The target is a DUF1573 domain-containing protein from an uncultured Alistipes species.

Target sequence: MRRRGPLAICCAALLFAGSCGRQQTAVPEQPVAVRTVTVTDSLLLRGGSDTIRLGRLHEGERARVGLQLRNGTDRPMVMLQHELTCGCIALEYDRRPVKPSEALSMQIDFDTRGLYGWQLKLFRLLPAGAREPLRIYVEAEVE

Starting nanobody, numbered sequentially along the chain: EVQLVESGGGLVQAGGSLRLSCVASGINFEDSLMAWYRQPPGNERDWVATIFRKQTDYADSVKGRFTVSRDNAKNTLYLQMNSLEPEDTATYYCWDLFRYIWGQGTLVTVSS

Here is the predicted structure of the unmutated complex.
């Protein structure tokens, strides 16, 4: 009698109390940090990579992130072209020549519609005079 | 060796038009990254427009008024300047941005 009471089934209510009593702030993360990459002669010759981590996103969100490409050369820097590998990424920038020590501002839009789980999206940038592209990865966990 | 020679500058009244030319020699002009820059009196050179193959870009101050173009058969870069304002007064330079060379410039004066 003592081992099988309705109180053993009320231990399942502890599962309710545990779940109900635990407060977690589930806030969508929207990293707003501006990422800076310095373009040097070595990077133009050998290429490089960088990863922009957006954290957790909800499916259907559009994340917007700034990328600053600082001109670490002694010449004007011009972004000739880019290559996207996913329709989920859009880039905005102009081809205004950038003076030494100044930066090209680029806006990256990541559209999470139809995406779930861990995401790593690549795009490539080709500044004038580059022998190898700069590879940019956009990372997020989409739920 | 590469040489760039600008021409077509002059005095024009506000609202008027000019067409600048830049003749390039000693390069494969088709694949050059070409630009127009201008230097107003007492100021630094400032970017005006860039052309690479079919892609063109403009400074905000000249968008809709200026058009950059090229004639690859003549190795000539053009800048069509319409609706000129006194603030467009400057020496205009063409640049080869791959080779980092520029011409001697051509003066444009816009009177009010």
């Amino acid at each position: 009698m003592r081992r099988r009471g309705p109180l053993a089934i009320c231990c399942a209510a502890l599962l309710f109390a545990g779940s109900c009593g635990r407060q977690q702030t589930a806030v969508p993360e929207q990293p707003v940090a501006v990422r800076t990459v310095t373009v040097t002669d070595s990077l133009l010759l050998r290429g490089g990579s960088d990863t922009i981590r957006l954290g957790r996103l909800h499916e259907g969100e559009r994340a917007r992130v700034g990328l600053q490409l600082r001109n670490g050369t002694d010449r004007p820097m011009v972004m000739l072209q880019h290559e996207l590998t996913c329709g989920c990424i859009a880039l905005e920038y102009d081809r205004r020549p950038v003076k030494p020590s100044e930066a090209l501002s680029m806006q990256i839009d990541f559209d999470t519609r139809g995406l779930y789980g861990w995401q790593l999206k690549l795009f490539r940038l080709l500044p004038a005079g580059a022998r190898e592209p700069l590879r940019i990865y956009v990372e997020a966990e989409v739920e | 060796e590469v040489q760039l020679v600008e021409s077509g500058g002059g005095l024009v009244q506000a609202g008027g038009s000019l067409r600048l030319s830049c003749v390039a020699s000693g390069i494969n002009f088709e694949d050059s990254l070409m630009a127009w820059y201008r230097q107003p009196p007492g100021n630094e050179r400032d970017w005006v427009a860039t052309i690479f193959r079919k892609q063109t870009d403009y400074a905000d101050s000249v968008k809709g008024r200026f058009t950059v173009s090229r004639d690859n058969a003549k190795n000539t870069l053009y800048l069509q300047m319409n609706s000129l304002e006194p603030e467009d007064t400057a020496t205009y330079y063409c640049w080869d941005l791959f080779r980092y060379i520029w011409g001697q410039g051509t003066l444009v004066t816009v009177s009010s």

Every structure and binding outcome here is a computed prediction, and none has been checked by experiment.

## Step 1: F52I and A59D

Is the predicted interaction with the target likely to be reinforced by F52I and A59D, both in the nanobody's CDR2?

Prediction: No, likely undermined severely compared with the starting design.

The binder's Phe52 rests against target Leu80, while its Ala59 only grazes target Arg96. The variant cannot be placed reliably on the target. Isoleucine may cover Leu80 less well than a flat ring does, but either mutation could be responsible. The starting design remains the current lead.

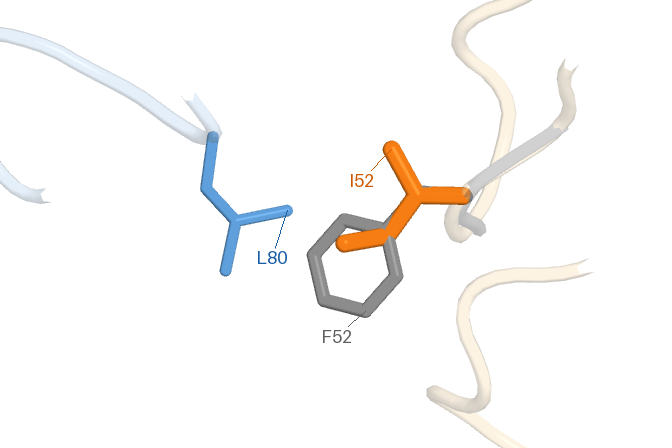
F52I beside target Leu80, with the variant laid onto the earlier pose, the old side chain gray, the new one orange and target residues blue. Throughout, dashed lines are the polar contacts of just the one model drawn; the text goes by what most predictions agree on, which may be fewer bonds.

## Step 2: Y100Q

Consider Y100Q, in CDR3. Does it raise, lower, or preserve predicted binding to the target?

Prediction: Lowers it.

The binder's Tyr100 lies against target Arg75 and Pro76 and forms a hydrogen bond with the Pro76 backbone. Glutamine can also form hydrogen bonds, yet no dependable pose emerges. It probably fails to reproduce tyrosine's hold on this loop, and the mutation is dropped.

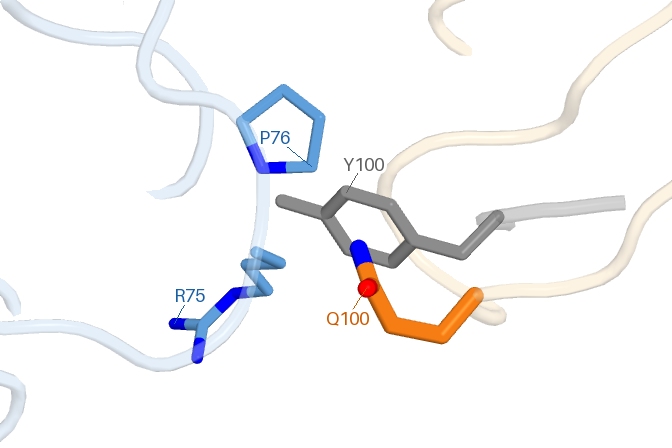
Y100Q with target Arg75 and Pro76.

## Step 3: E30K and F52Y

Could you tell me whether E30K in CDR1, together with F52Y in CDR2, improves the binder's predicted affinity?

Prediction: Yes, affinity improves.

Binder position 30 makes no lasting contact as either glutamate or lysine. Tyr52 adds a hydroxyl while keeping the ring against target Leu80, and elsewhere the binder's Asp60 gains a salt bridge to target Arg96. That bridge may help, but the credit cannot be divided between the mutations. Both enter the current lead.

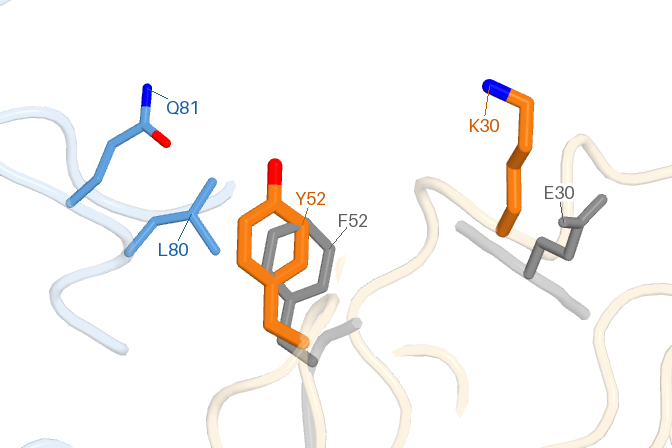
F52Y and E30K, shown with target Leu80 and Gln81.

## Step 4: L33I

How would you classify the effect of L33I, in CDR1, on predicted interface affinity: enhancing, neutral, or detrimental?

Prediction: Strongly detrimental.

The binder's Leu33 makes a hydrophobic contact with target Val78, and with isoleucine the complex has no trustworthy arrangement. The two side chains are the same size, but isoleucine branches closer to the backbone. This suggests that shape matters here as well as hydrophobicity. Leu33 stays.

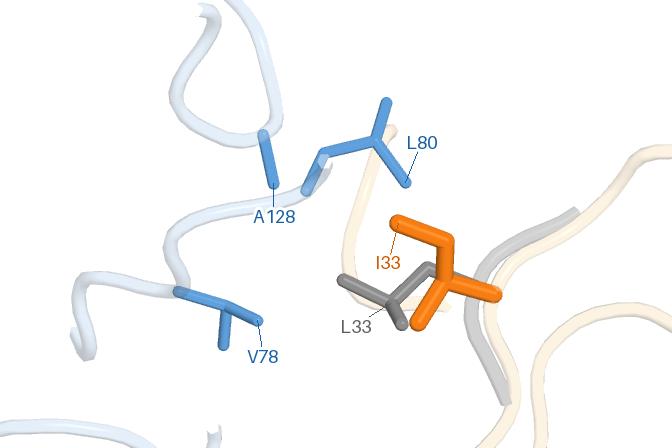
L33I with target Val78, Leu80 and Ala128.

## Step 5: Y52D and Y100S

What impact do Y52D in CDR2 and Y100S in CDR3 have on predicted binding strength?

Prediction: Binding strength decreases sharply.

In the current lead, Tyr52 covers target Leu80 and Tyr100 meets target Arg75 and Pro76. The variant has no reliable pose. Both rings give way to short polar side chains, and aspartate is a poor chemical partner for leucine. Lost packing is a plausible cause, though each mutation's share is unknown. Neither is kept.

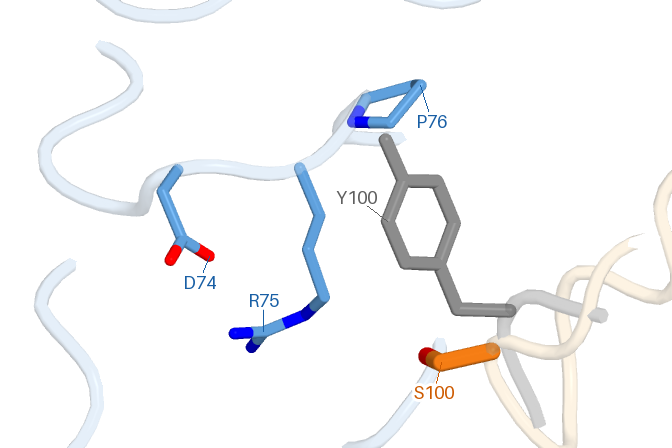
Y100S with target Asp74, Arg75 and Pro76.

## Step 6: F98A

Is the modelled interaction likely to be reinforced by F98A, in CDR3?

Prediction: No, likely undermined.

The binder's Phe98 touches both Leu80, on a target strand, and Ala128, in a target loop. Alanine reaches neither and only brushes target Gly129 as the pose shifts. A methyl group seems too small for the space the ring fills, so the current lead is unchanged.

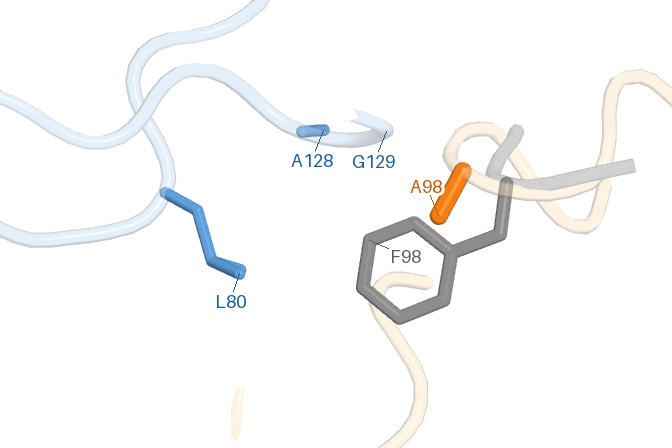
F98A with target Leu80, Ala128 and Gly129.

## Step 7: F98W

Consider F98W, at the same CDR3 position. Does it raise, lower, or preserve predicted binding?

Prediction: Raises it.

Where phenylalanine meets target Leu80 and Ala128, tryptophan lies against target Arg75, Ala128 and Gly129 and forms a hydrogen bond with the Pro76 backbone. Its broader ring and polar NH probably suit these loops.

The pose shifts too. The binder's Trp47, Thr50 and Tyr52 gain contacts with target Arg95, Val78 and Ala128, respectively, while the bridge from binder Asp60 to target Arg96 is lost. F98W joins the current lead.

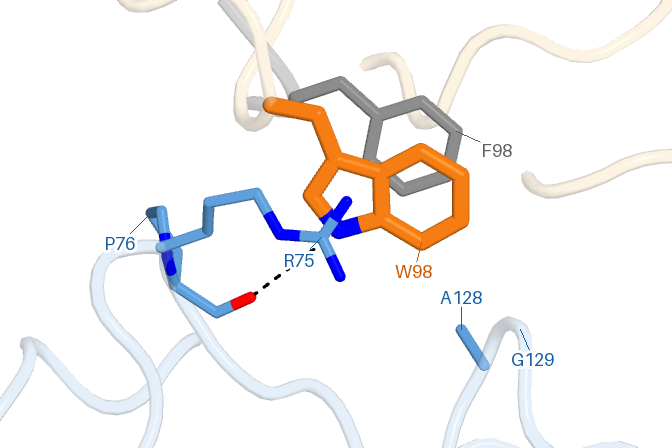
F98W with target Arg75, Pro76, Ala128 and Gly129, the old binder laid onto the new pose.

## Step 8: T50K

Could you say whether T50K, in CDR2, improves predicted affinity for the target?

Prediction: No, affinity drops steeply.

The binder's small Thr50 sits against target Val78 and Leu80. Lysine keeps only the Val78 contact and brings a positive charge near target Arg95, so repulsion and crowding are likely causes.

In the shifted pose, binder Trp47 loses target Arg95, and binder Tyr52 loses target Ala128 and Gly129. New contacts from binder Trp95 to target Pro76 and from binder Trp98 to target Leu80 apparently do not compensate. Thr50 stays.

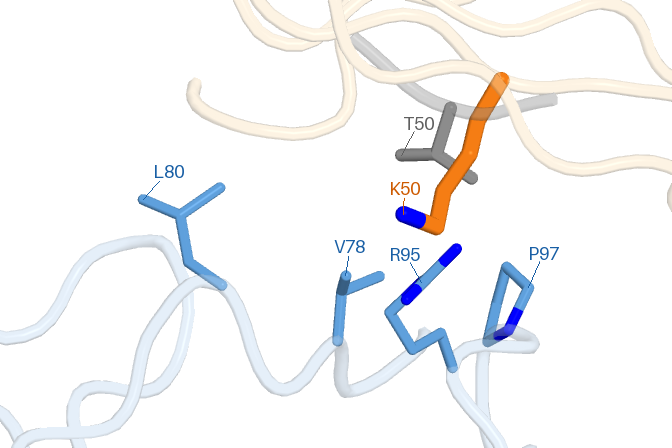
T50K with target Val78, Leu80, Arg95 and Pro97.

## Step 9: D57N and Y100K

Is the combined effect of D57N in CDR2 and Y100K in CDR3 on predicted affinity enhancing, neutral, or detrimental?

Prediction: Roughly neutral.

The binder's Asp57 forms a salt bridge with target Arg95. Asparagine gives up the bridge but stays against Arg95 and adds a hydrogen bond to the backbone of target Met79. At binder position 100, tyrosine's contact with target Pro76 is replaced by a lysine hydrogen bond to the backbone of target Asp74. The new bonds may offset the losses. The current lead keeps Asp57 and Tyr100.

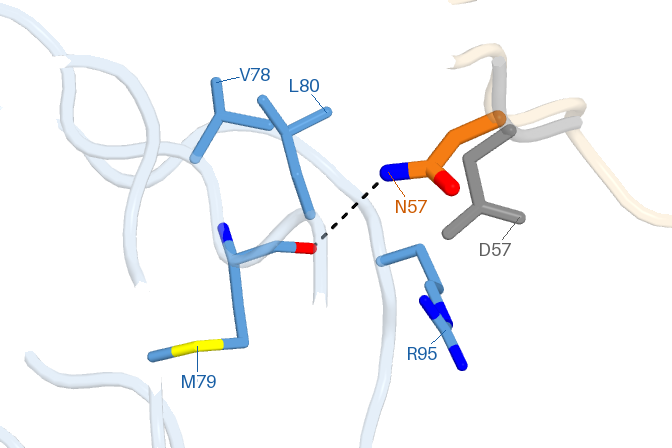
D57N with target Val78, Met79, Leu80 and Arg95.

## Step 10: L33V and Y100W

How do L33V in CDR1 and Y100W in CDR3 affect predicted binding strength?

Prediction: Binding strength decreases greatly.

The current lead has Leu33 against target Val78 and Tyr100 against target Pro76, whereas the variant finds no convincing placement. Valine branches near the backbone, like the isoleucine in step 4, and may fit poorly for the same reason. The bulkier tryptophan could also contribute. Both mutations are discarded.

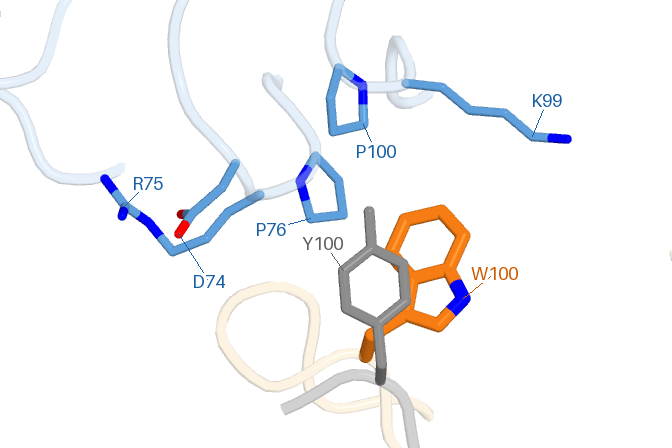
Y100W with target Asp74, Arg75, Pro76, Lys99 and Pro100.

## Step 11: D57W

Is the predicted interaction likely to be reinforced by D57W, in CDR2?

Prediction: No, likely undermined.

Tryptophan still touches target Arg95 but cannot form aspartate's salt bridge. The binder's Trp47, Thr50 and Tyr52 also lose their respective contacts with target Arg95, Val78 and Ala128. Since step 9 gives up the bridge with little net change, the bulk of the ring may be part of the problem. The mutation is not kept.

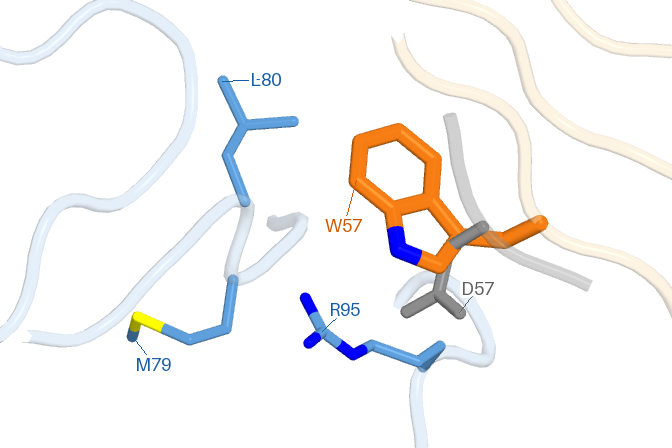
D57W with target Met79, Leu80 and Arg95.

## Step 12: L97K

Consider L97K, in CDR3. Does it raise, lower, or preserve modelled binding?

Prediction: Lowers it drastically.

The binder's Leu97 nestles against target Pro76 and Pro97. With lysine, no credible bound arrangement appears. Proline rings offer a nonpolar surface and nothing to balance a charge, so a compact hydrophobic side chain probably suits them better. Leu97 stays.

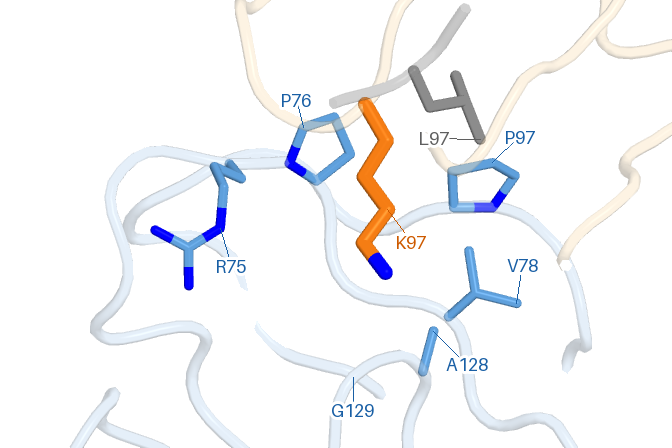
L97K with target Arg75, Pro76, Val78, Pro97, Ala128 and Gly129.

## Step 13: D57I and L97F

Can you tell whether D57I in CDR2, paired with L97F in CDR3, improves predicted affinity?

Prediction: No, affinity drops.

The binder's Ile57 touches target Arg95 without aspartate's salt bridge. Its Phe97 keeps leucine's contacts with target Pro76 and Pro97 and also reaches Val78 and Ala128.

The pose shifts. Binder Tyr37 now meets target Pro76, and binder Glu44 and Asp60 form salt bridges with target Lys99 and Arg96, respectively. However, binder Leu33 and Thr50 lose target Val78, and binder Trp47 loses target Arg95. The displaced packing may outweigh the gains, though neither mutation can be singled out. Both are dropped.

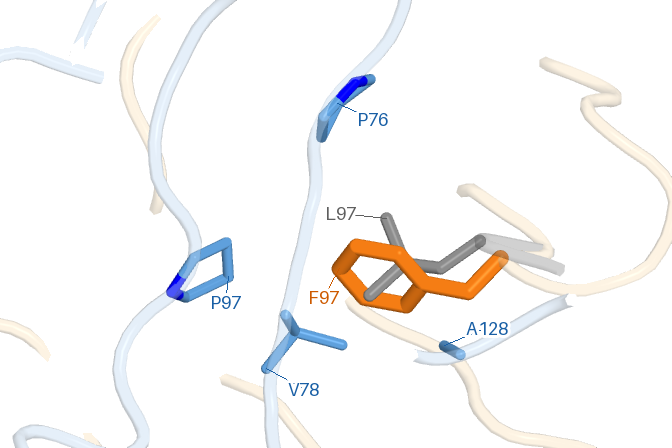
L97F with target Pro76, Val78, Pro97 and Ala128, the old binder laid onto the new pose.

## Step 14: L97W and Y100F

How would you classify L97W with Y100F, both in CDR3, for predicted affinity: enhancing, neutral, or detrimental?

Prediction: Highly detrimental.

The binder's Leu97 and Tyr100 both touch target Pro76, and Leu97 also meets target Pro97. The variant's position on the target is unresolved. Tryptophan may overfill the space by the prolines, but the loss of tyrosine's hydroxyl could matter too. The current lead stands.

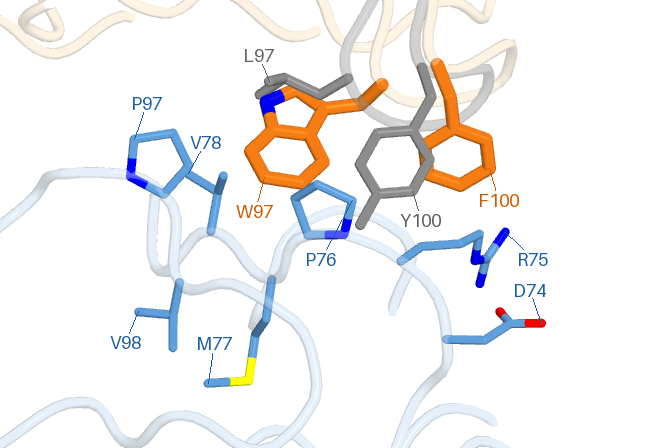
L97W and Y100F with target Asp74 through Val78, Pro97 and Val98, the variant laid onto the earlier pose.

## Step 15: Q55I and D57L

What is the impact of Q55I and D57L, both in CDR2, on predicted binding strength?

Prediction: Binding strength increases greatly.

The binder's Ile55 touches target Leu80 and Gln81, as glutamine does, but offers a wholly nonpolar surface. Its Leu57 gives up the salt bridge while staying against target Arg95, perhaps along the arginine's hydrocarbon stem.

Meanwhile, binder Thr50 loses target Val78, and binder Tyr52 loses target Ala128 and Gly129, so the contacts alone do not explain the gain. Better hydrophobic burial is a reasonable inference, with the credit belonging to the pair. Both enter the current lead.

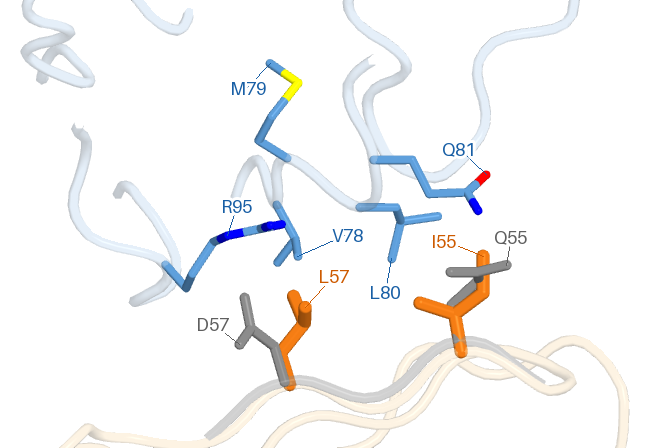
D57L and Q55I with target Val78, Met79, Leu80, Gln81 and Arg95.

## Step 16: F29L

Is the computed interaction likely to be reinforced by F29L, in CDR1?

Prediction: No, likely left much as it is.

Neither phenylalanine nor leucine at binder position 29 makes a persistent contact with the target. Swapping one hydrophobic side chain for another here probably leaves the binding surface alone. The current lead keeps Phe29.

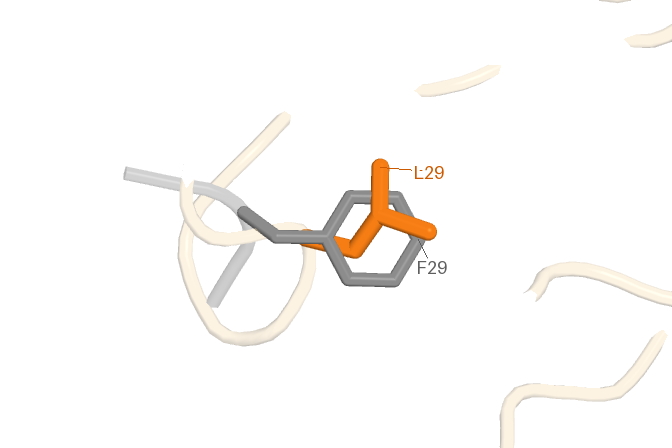
F29L, with no target residue near enough to be drawn.

## Step 17: D31N and S32A

Consider D31N and S32A, both in CDR1. Do they raise, lower, or preserve predicted binding?

Prediction: They roughly preserve it.

The pair removes a negative charge and a hydroxyl from the binder. Neither position engages the target consistently before or after, which probably explains the lack of effect. Neither mutation is carried forward.

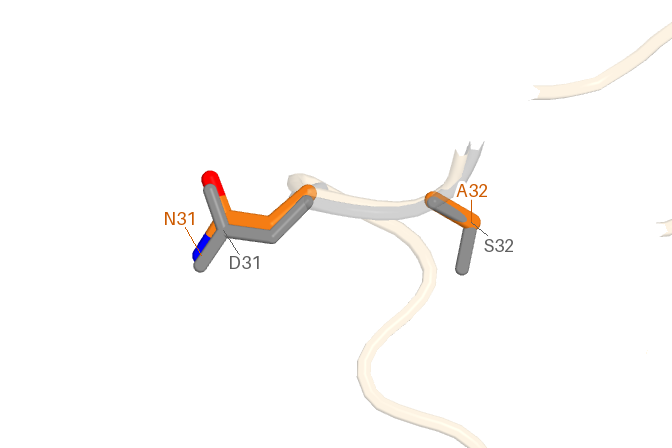
D31N and S32A, with no target residue within drawing range.

## Step 18: D31N

Could you tell me whether D31N on its own improves predicted affinity?

Prediction: No, affinity is about steady.

Like aspartate, asparagine at binder position 31 has no stable contact with the target. This suggests that step 17 does not conceal a gain cancelled by a loss. Asp31 stays.

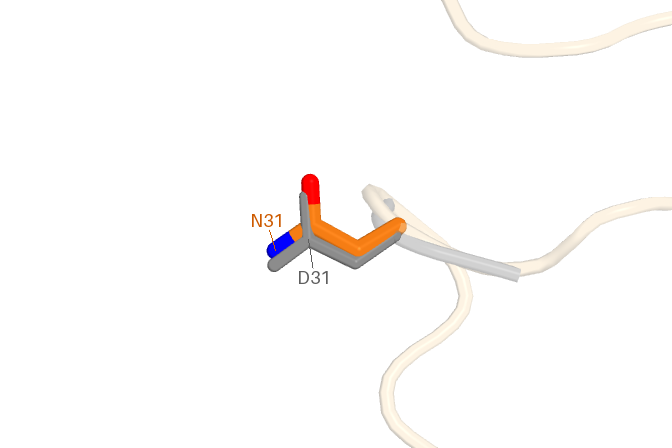
D31N, with no target residue close enough to appear.

## What this target wants from a binder

The best design is the one from step 15, carrying E30K, F52Y, Q55I, D57L and F98W. Its predicted binding is far better than that of the starting design, and its interface is modelled with confidence.

Final sequence: EVQLVESGGGLVQAGGSLRLSCVASGINFKDSLMAWYRQPPGNERDWVATIYRKITLYADSVKGRFTVSRDNAKNTLYLQMNSLEPEDTATYYCWDLWRYIWGQGTLVTVSS

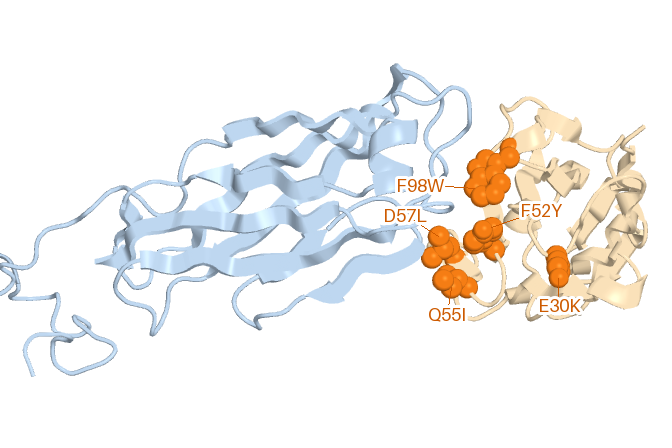
The final complex, with the target pale blue, the binder pale orange and side chains that differ from the start shown as orange spheres.

The predictions favor well-fitted hydrophobic coverage of the target's Val78 to Gln81 stretch. On the binder, that means leucine at 33 against target Val78 and Ala128, a ring such as tyrosine at 52 against target Leu80, and isoleucine at 55 against target Leu80 and Gln81. That isoleucine is favored together with leucine at 57, beside target Arg95, where a salt bridge appears dispensable.

In CDR3, they favor leucine at 97 against target Pro76 and Pro97, and tryptophan at 98 against target Arg75, Ala128 and Gly129. Tyrosine at 100 covers target Pro76, although lysine is tolerated there alongside D57N. The framework contributes too: binder Trp47 lies against target Arg95, Arg96 and Pro97, and binder Asp46 forms a salt bridge with target Arg96.

On the binder, the predictions argue against isoleucine at 33, lysine at 50 or 97, tryptophan at 57, alanine at 98 and glutamine at 100. Valine at 33, isoleucine or aspartate at 52, and larger rings at 97 are also suspect, though each appears only alongside another mutation. Positions 29, 31 and 32 seem to offer little. Overall, the predictions favor nonpolar side chains of the right size and shape, with positive charge kept away from target Arg95.